# Mutating an antibody Fv against a serine/threonine protein kinase

The target was a serine/threonine protein kinase from Pseudomonadota, or possibly one domain of it: MSDSPIYIVDLDVTLEDAPAFANSGMRWMEAMCIAIPSPGAEVAFSPVSHAPGPGIARWAKWVTEQSSNGIGAIVGRRVYNAGPQTVEVLGCPCCSAEHDADSLPWQEMISAWYSGEPGALECPSCRQWEGINQWRFLPLAWGLGNLAFGFDGLGIDDALAVALGKVLGHRMVVVFDKF

The starting heavy (HC) and light (LC) variable domains, each numbered sequentially, were: VH: QVQLVQSGAEVKKPGSSVKVSCKASGYTFTFHGIHWVRQAPGQGLEWIGYIYPGSGRTEYNQKFKDKATITADESTNTAYMELSSLRSEDTAVYYCARLNLFGSYWGQGTLVTVSS VL: DIQMTQSPSTLSASVGDRVTITCSASSSVEYLHWYQQKPGKAPKLLIYTASNLQSGVPARFSGSGSGTEFTLTISSLQPDDFATYYCHQDDGGRSTFGQGTKVEVK

Modelled complex:
């Protein structure tokens, strides 16, 4: 887990709009000197476009001294996760009630979401139906999105996700990918 | 106990059509897509397409787009696949399956034999 | 659609052998699965999402890989393992299978 890439997952962008917002996010990180274009760079995830710049120091808790540190945008419908065994609690996006994950069909709804369906899950407390991608996963976050920003070898601070969210006008979640 | 139970074997003449059924039980039918996969004798698995019964949305392998029609009946928890203009190379075992990111369940298969 | 190519097509092995099967994709794949199939039976899921062992599958089976290259390994082949193996990718619900690898008695 500590050696896996960290992702900032955009929870709101559509697949159609994702390339434009990927570009906006990367341009903003360039302007903030967080990311520097690095043609042909190879990192743990693809496509690779950038290396960390000097501005990363204000946004990362740690930086490895590896030659393969990288930053990039990933466009495409994808489930970002730390593994199914790490989900204990699901939080309703409407009423904030928390539920044991074992009591809800969350894995089924994730698969439906991935295949283009809403993946709607009914909250047992408030009875509202919300897409599984809107629910909170605890104790370790999952992100279901059409766009993510990946950080390899960089222990980015949650503040970077907040800043990207404000720039793009979208909700963001920080996920540690277990693959 | 998730189960997918398919209709029985069919023997058909070239040029005819066949409709294979797949009855689902043990889960909420509208929560999962139903896929169809064929396997010709001595050959590998070949994906035909799927349907999400709740929305009615279908997707097809381009190879089968003019050959197969996939439908679902939510009231009976049953998916169907109809094959048209049958030819001898359509002889195969046809499976329905619930394929997702965390697991799969398969029907027992339906042999469709196309011969004169 | 993404094309999946397995290697080898056929593999002769003895009980106790370490068996390795590879699957190559025409473009990057996030969700790759491994199936076992015996004659007259439906495929059985062994490994989901490249490396996760399905419940009830013996620990001698393992999967690895990412991107376009994936591997299924049987650490010590058992008599029950003579079968045909398929890789399978899921891309937004659209599926592709490899052509299969038959593992047979040497």
């Amino acid at each position: 887990m500590s050696d896996s890439p960290i992702y900032i997952v955009d929870l709101d962008v559509t697949l159609e709009d994702a390339p434009a917002f990927a570009n906006s996010g990367m341009r903003w990180m360039e302007a903030m000197c967080i990311a520097i274009p690095s043609p042909g760079a190879e990192v743990a995830f693809s496509p690779v476009s950038h290396a960390p710049g000097p501005g990363i120091a204000r946004w990362a808790k740690w930086v490895t001294e590896q030659s393969s540190n990288g930053i990039g945008a990933i466009v495409g419908r994808r489930v970002y996760n730390a593994g199914p065994q790490t989900v204990e609690v699901l939080g309703c996006p409407c009423c904030s009630a928390e539920h044991d994950a074992d009591s809800l069909p969350w894995q089924e709804m994730i698969s439906a979401w991935y295949s283009g369906e809403p993946g709607a899950l009914e909250c047992p407390s408030c009875r509202q139906w919300e897409g599984i991608n809107q629910w909170r996963f605890l104790p370790l976050a999952w992100g279901l999105g059409n766009l993510a920003f990946g950080f390899d070898g960089l222990g980015i601070d949650d503040a970077l996700a907040v800043a990207l969210g404000k720039v793009l006008g979208h909700r963001m979640v920080v996920v540690f990918d277990k693959f | 106990q998730v189960q997918l139970v398919q209709s029985g074997a069919e023997v058909k003449k070239p040029g005819s059509s066949v409709k294979v059924s797949c009855k689902a039980s043990g889960y909420t039918f509208t929560f999962h897509g139903i896929h169809w996969v064929r396997q010709a004798p001595g050959q590998g698995l070949e994906w035909i397409g799927y349907i999400y019964p709740g929305s009615g949305r279908t997707e097809y392998n381009q190879k089968f787009k003019d050959k197969a029609t996939i439908t679902a009946d939510e009231s009976t928890n049953t998916a169907y696949m109809e094959l048209s203009s049958l030819r001898s190379e359509d002889t195969a075992v046809y499976y329905c399956a619930r394929l997702n990111l965390f697991g799969s369940y398969w029907g027992q298969g339906t042999l469709v034999t196309v011969s004169s | 659609d993404i094309q999946m190519t397995q290697s080898p097509s056929t593999l002769s092995a003895s009980v106790g052998d370490r068996v390795t099967i590879t699957c190559s994709a025409s473009s990057s794949v996030e969700y790759l699965h491994w199936y076992q199939q015996k004659p007259g039976k439906a495929p059985k899921l062994l490994i989901y999402t490249a490396s996760n062992l399905q419940s009830g599958v013996p620990a001698r089976f393992s999967g690895s890989g990412s991107g376009t290259e994936f591997t299924l390994t049987i650490s010590s082949l058992q008599p029950d393992d003579f079968a045909t193996y398929y890789c399978h990718q899921d891309d937004g619900g659209r599926s592709t299978f490899g052509q299969g690898t038959k593992v047979e008695v040497k």

All structures and outcomes below were computed, and none was confirmed by experiment.

## 1. LC Glu30Asp and LC Gly92Ala

LC Glu30, in CDR-L1, formed a salt bridge with target Arg78, while the backbone of LC Gly92, in CDR-L3, hydrogen-bonded to target Tyr114. Relative to the starting design, the predicted outcome was a gain in binding, and this mutant became the incumbent.

The shorter Asp30 only grazed target Arg77 and Arg78, Ala92 kept the backbone bond, and HC Arg57 gained contact with target Gly116. These contacts did not clearly explain the gain or assign it to either mutation.

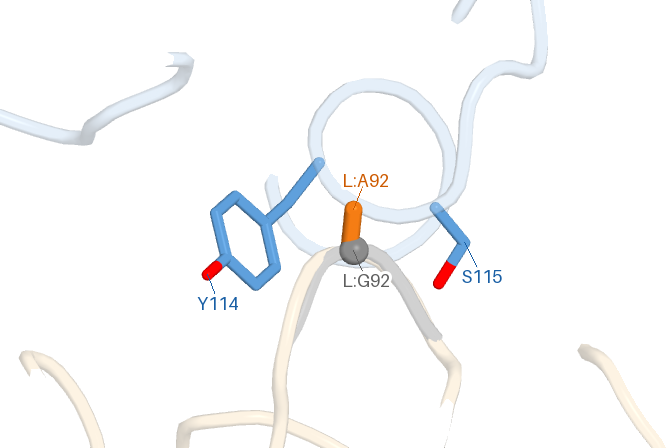
LC Gly92Ala is shown with the old residue in gray, the new in orange, and target Tyr114 and Ser115 in blue. Only one of the repeated predictions is pictured each time, with dashes for its possible hydrogen bonds; the text goes by what most predictions agree on, which may be fewer bonds.

## 2. HC His32Asn

HC His32, in CDR-H1, rested against target Glu108. The mutant was predicted to bind better than the incumbent, and the mutation was carried forward.

Asn32 added a hydrogen bond to Glu108, which also gained a salt bridge from HC Arg98 and contact with HC Phe31. HC Leu101 settled against target Ser111. The compact amide probably supplied a well-placed donor while letting its neighbors approach.

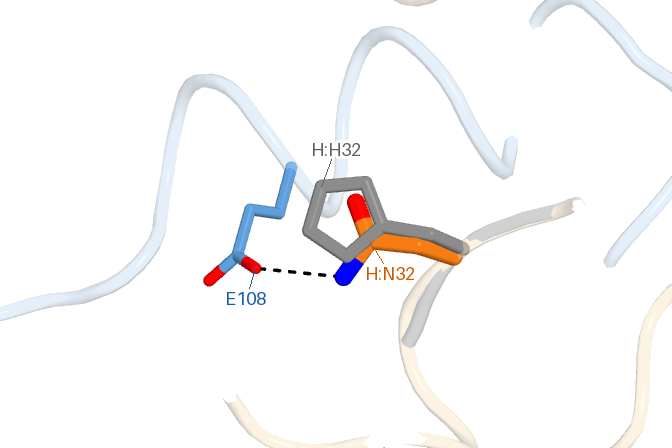
HC His32Asn is shown with target Glu108.

## 3. HC Tyr50His

In the incumbent, HC Tyr50 of CDR-H2 only brushed target Ser115. With histidine there, the modelled complex appeared about as stable as the incumbent, which was retained.

His50 made no lasting target contact, suggesting that the tyrosine's light touch had contributed little.

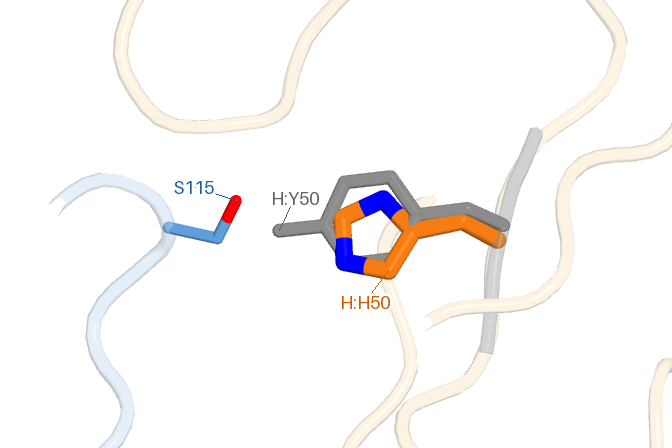
HC Tyr50His is shown with target Ser115.

## 4. HC Phe31Asn

HC Phe31, in CDR-H1, lay across target Pro105, Glu108 and Met109. The mutation seemed not to matter for predicted binding and was not kept.

Asn31 lost Pro105 but still touched the other two and hydrogen-bonded to Glu108. The polar bond may have offset the lost aromatic surface.

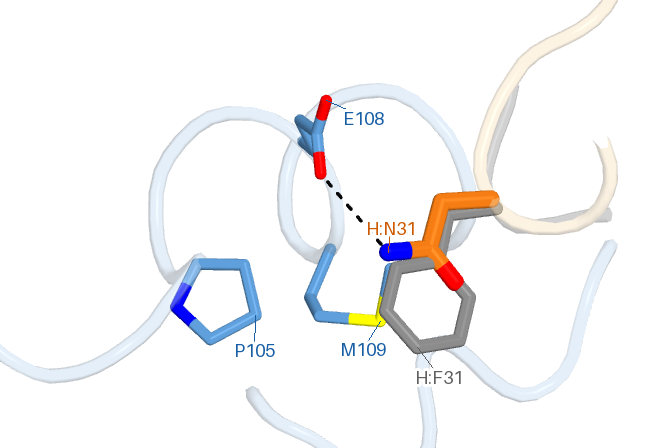
HC Phe31Asn is shown with target Pro105, Glu108 and Met109.

## 5. HC Gly33Ala and LC Ala92Ile

HC Gly33, in CDR-H1, had no regular target partner, and LC Ala92 bonded through its backbone to target Tyr114. Taking on both mutations was predicted to leave binding about unchanged, so the incumbent stayed.

Ala33 found no partner either. Ile92 kept the bond and pressed against target Arg77, Tyr114 and Ser115, while HC Arg57 lost target Gly116. The extra hydrophobic contact brought no evident net benefit.

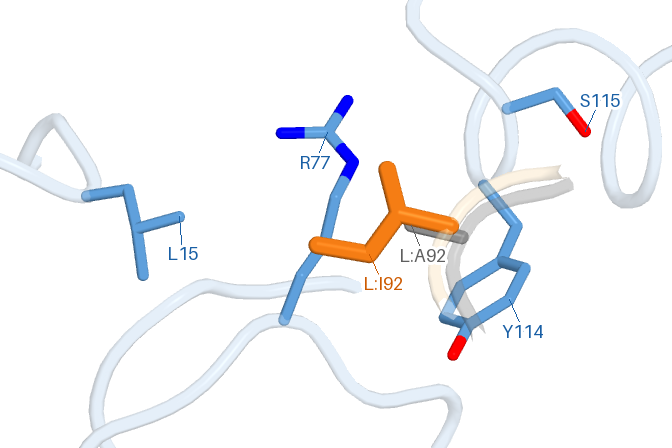
LC Ala92Ile is shown with target Leu15, Arg77, Tyr114 and Ser115.

## 6. LC Tyr48Phe

The framework residue LC Tyr48 made no persistent target contact. Against the incumbent, the computed binding outcome was a wash, and tyrosine was retained.

Phe48 likewise stayed out of contact, so the hydroxyl was apparently dispensable.

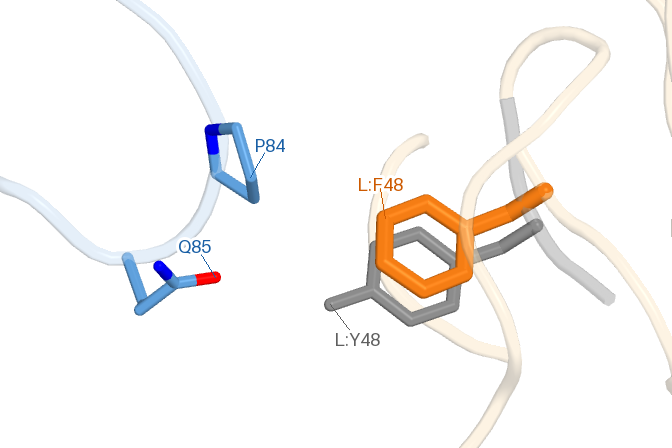
LC Tyr48Phe is shown with target Pro84 and Gln85.

## 7. LC Asp90Phe

LC Asp90, in CDR-L3, lay against target Tyr114 and used its backbone to hydrogen-bond to it. The mutant was expected to bind about as well as the incumbent and did not replace it.

Phe90 merely skimmed Tyr114. The contacts did not explain why losing the bond cost so little.

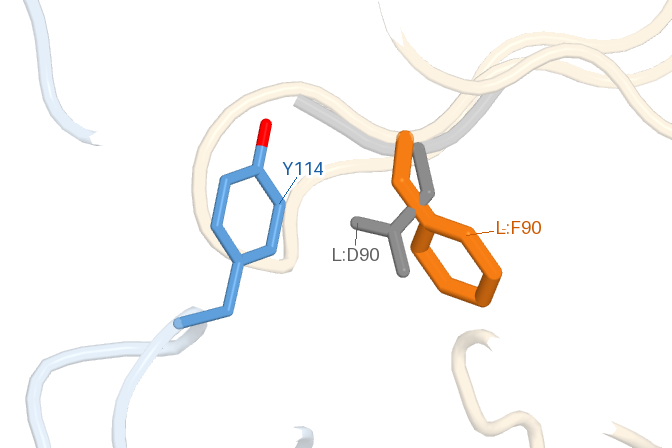
LC Asp90Phe is shown with target Tyr114.

## 8. HC Leu101Thr and LC Asp91Pro

HC Leu101, in CDR-H3, touched target Ser111 and Tyr114, its backbone bonding to Ser111. LC Asp91, in CDR-L3, scarcely reached Tyr114. With both mutations, the modelled complex appeared far less stable than the incumbent, and they were dropped.

Thr101 added a hydrogen bond to Ser111 but lost Tyr114. Pro91 now leaned on that tyrosine, LC Asp90 lost contact with it, and LC Ala92 bonded to its backbone instead. A smaller, more polar threonine, a loop constrained by proline, or both could have spoiled the fit around Tyr114.

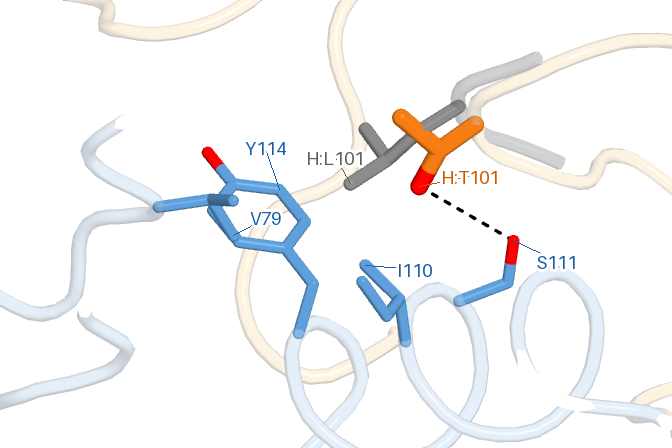
HC Leu101Thr is shown with target Val79, Ile110, Ser111 and Tyr114.

## 9. HC Asn100Arg

HC Asn100, in CDR-H3, sat against Ser111 on a target helix. Taking on arginine was predicted to weaken binding, so the incumbent stood.

Arg100 left Ser111 for a salt bridge with target Glu108. Meanwhile HC Asn32 lost its hydrogen bond to Glu108, and HC Leu101 its packing against Ser111. The long cation probably competed for a carboxylate that was already well served.

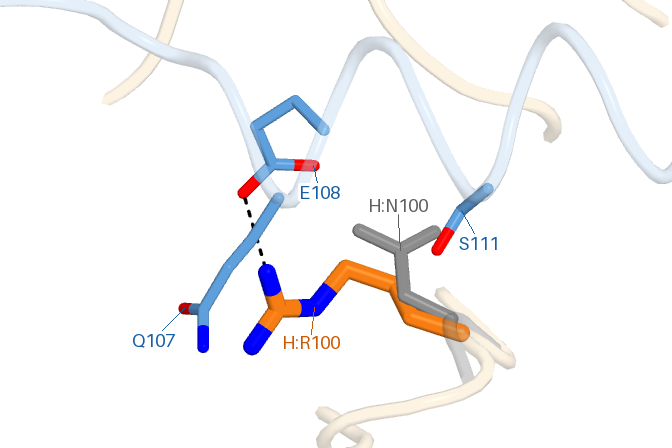
HC Asn100Arg is shown with target Gln107, Glu108 and Ser111.

## 10. HC Phe31Leu and HC Phe102Asp

HC Phe31 covered target Pro105, Glu108 and Met109, while HC Phe102, in CDR-H3, nestled against target Gln107, Ile110 and Trp142. The pair seemed to hurt predicted binding severely and was discarded.

The mutant could not be placed reliably on the target, leaving its contacts unknown. A charge facing nonpolar Ile110 and Trp142 was a plausible cause, although this mutant did not separate the two mutations.

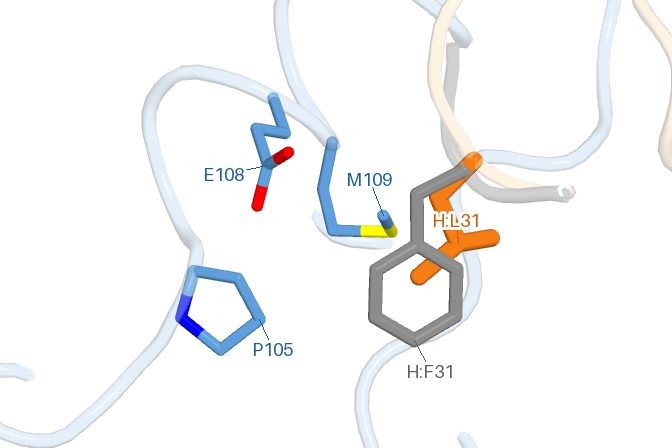
HC Phe31Leu, laid onto the incumbent's pose, is shown with target Pro105, Glu108 and Met109.

## 11. HC Phe102Asn

Here HC Phe102 alone was replaced, removing its ring from target Gln107, Ile110 and Trp142. The predicted binding outcome was a large loss against the incumbent, which remained.

Asn102 made only glancing contact with Gln107. Elsewhere, HC Arg57 lost target Gly116, and LC Ala92 its bond to target Tyr114. A small polar residue apparently could not cover the hydrophobic patch, which would also fit the aspartate result.

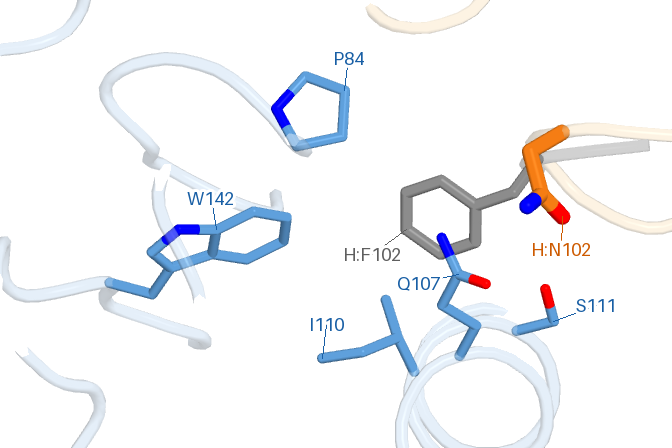
HC Phe102Asn is shown with target Pro84, Gln107, Ile110, Ser111 and Trp142.

## 12. LC Tyr48Phe and LC Gly93Asp

LC Tyr48 lacked a stable target contact, and LC Gly93, in CDR-L3, lightly touched target Tyr114 and Ser115. The mutant was predicted to bind worse than the incumbent and was set aside.

Phe48 remained unengaged, and Asp93 brushed only Ser115. HC Arg57 and HC Leu101 lost their packing against target Gly116 and Ser111, respectively. Since Tyr48Phe alone had been neutral, Gly93Asp was the likelier cause, perhaps through added charge or reduced loop flexibility.

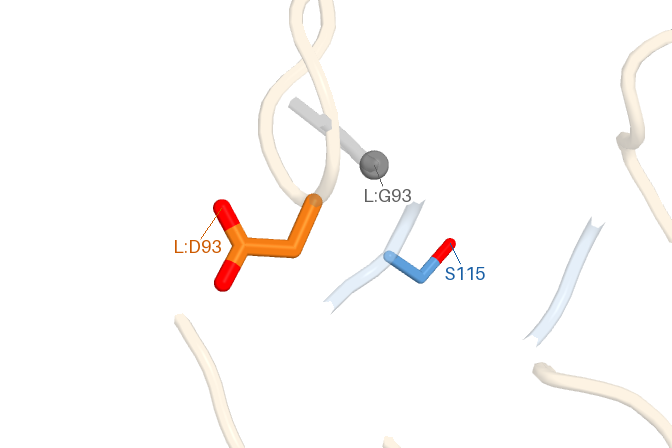
LC Gly93Asp is shown with target Ser115.

## 13. HC Leu101Tyr and LC Ala92Lys

HC Leu101 spanned target Ser111 and Tyr114, and the LC Ala92 backbone bonded to Tyr114. With both mutations, the computed complex appeared about as stable as the incumbent, so neither was adopted.

Tyr101 preserved leucine's contacts and added target Val79. Lys92 traded the backbone bond for contact with target Arg77 and Gly116, and LC Gly93 gained a backbone bond to target Ser115. LC Tyr31 and LC Asp90 lost their bonds to Val79 and Tyr114, respectively. Gains and losses may have cancelled.

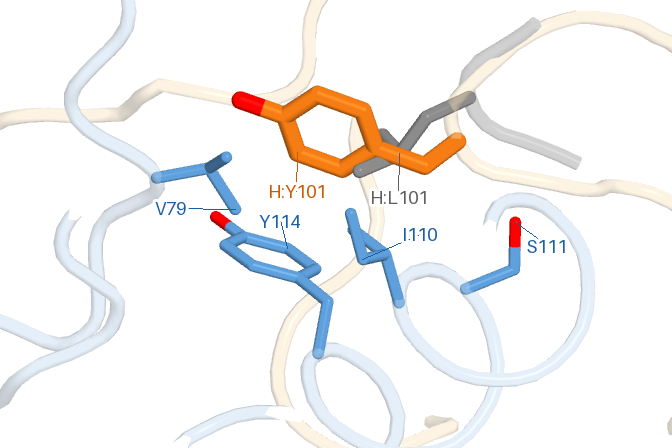
HC Leu101Tyr is shown with target Val79, Ile110, Ser111 and Tyr114.

## 14. LC Ala92Gly

This mutation restored the original glycine at LC 92, where alanine's backbone bonded to target Tyr114. It seemed to make little difference to predicted binding, and alanine stayed.

Gly92 made the same bond, which needs no side chain. This pointed to LC Glu30Asp as the source of the first gain, though indirectly, because HC Asn32 was now present.

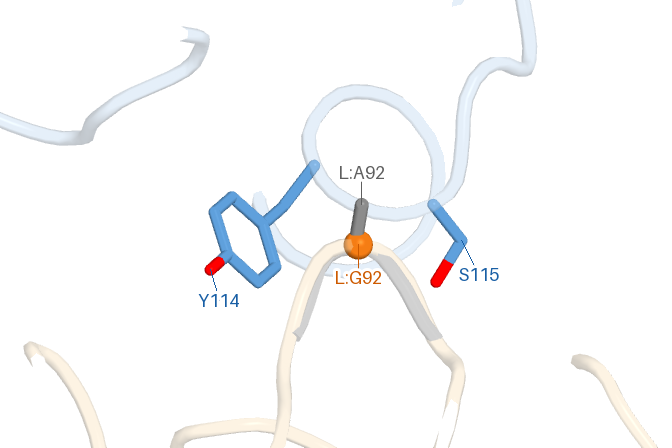
LC Ala92Gly is shown with target Tyr114 and Ser115.

## 15. HC Tyr52Glu

HC Tyr52, in CDR-H2, rested on target Ala112, Ser115 and Glu117. Taking on glutamate was predicted to weaken binding greatly, and the mutation was rejected.

No dependable arrangement of the complex emerged. Losing the broad ring and placing a negative charge near target Glu117 were both plausible causes.

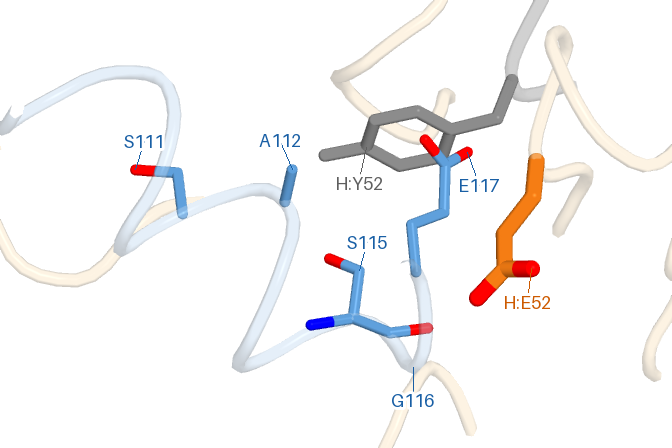
HC Tyr52Glu is shown with target Ser111, Ala112, Ser115, Gly116 and Glu117.

## The final design

The best design was mutant 2, carrying HC His32Asn, LC Glu30Asp and LC Gly92Ala. Its interface was modelled with confidence, and it was predicted to bind far better than the starting design.

Its sequence was: VH: QVQLVQSGAEVKKPGSSVKVSCKASGYTFTFNGIHWVRQAPGQGLEWIGYIYPGSGRTEYNQKFKDKATITADESTNTAYMELSSLRSEDTAVYYCARLNLFGSYWGQGTLVTVSS VL: DIQMTQSPSTLSASVGDRVTITCSASSSVDYLHWYQQKPGKAPKLLIYTASNLQSGVPARFSGSGSGTEFTLTISSLQPDDFATYYCHQDDAGRSTFGQGTKVEVK

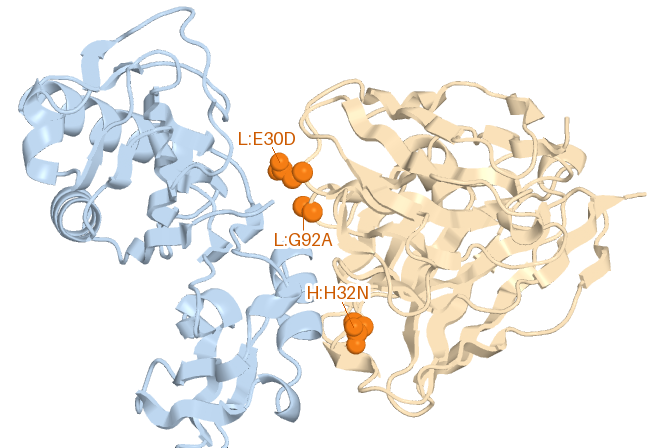
The final complex is shown with the target in pale blue, the binder in pale orange, and the side chains that differ from the start as orange spheres.

## What the target wants from a binder

The predictions favored aromatic residues at HC 102, against target Ile110 and Trp142, and at HC 52, over target Ala112, Ser115 and Glu117. They also favored a compact hydrogen-bond donor at HC 32, sharing target Glu108 with HC Arg98. Asparagine suited HC 100, and HC 101 seemed to need enough bulk to reach target Tyr114. HC Ser55 and Arg57 engaged target Glu117, and LC Tyr31 engaged target Val79 and Tyr114, but these three binder residues were never varied.

Aspartate was probably preferable at LC 30, as was glycine at LC 93, while HC 31, HC 50, LC 48, LC 90 and LC 92 tolerated some change. The predictions argued against small polar residues at HC 102, acids at HC 52 or LC 93, arginine at HC 100, and threonine at HC 101 combined with proline at LC 91.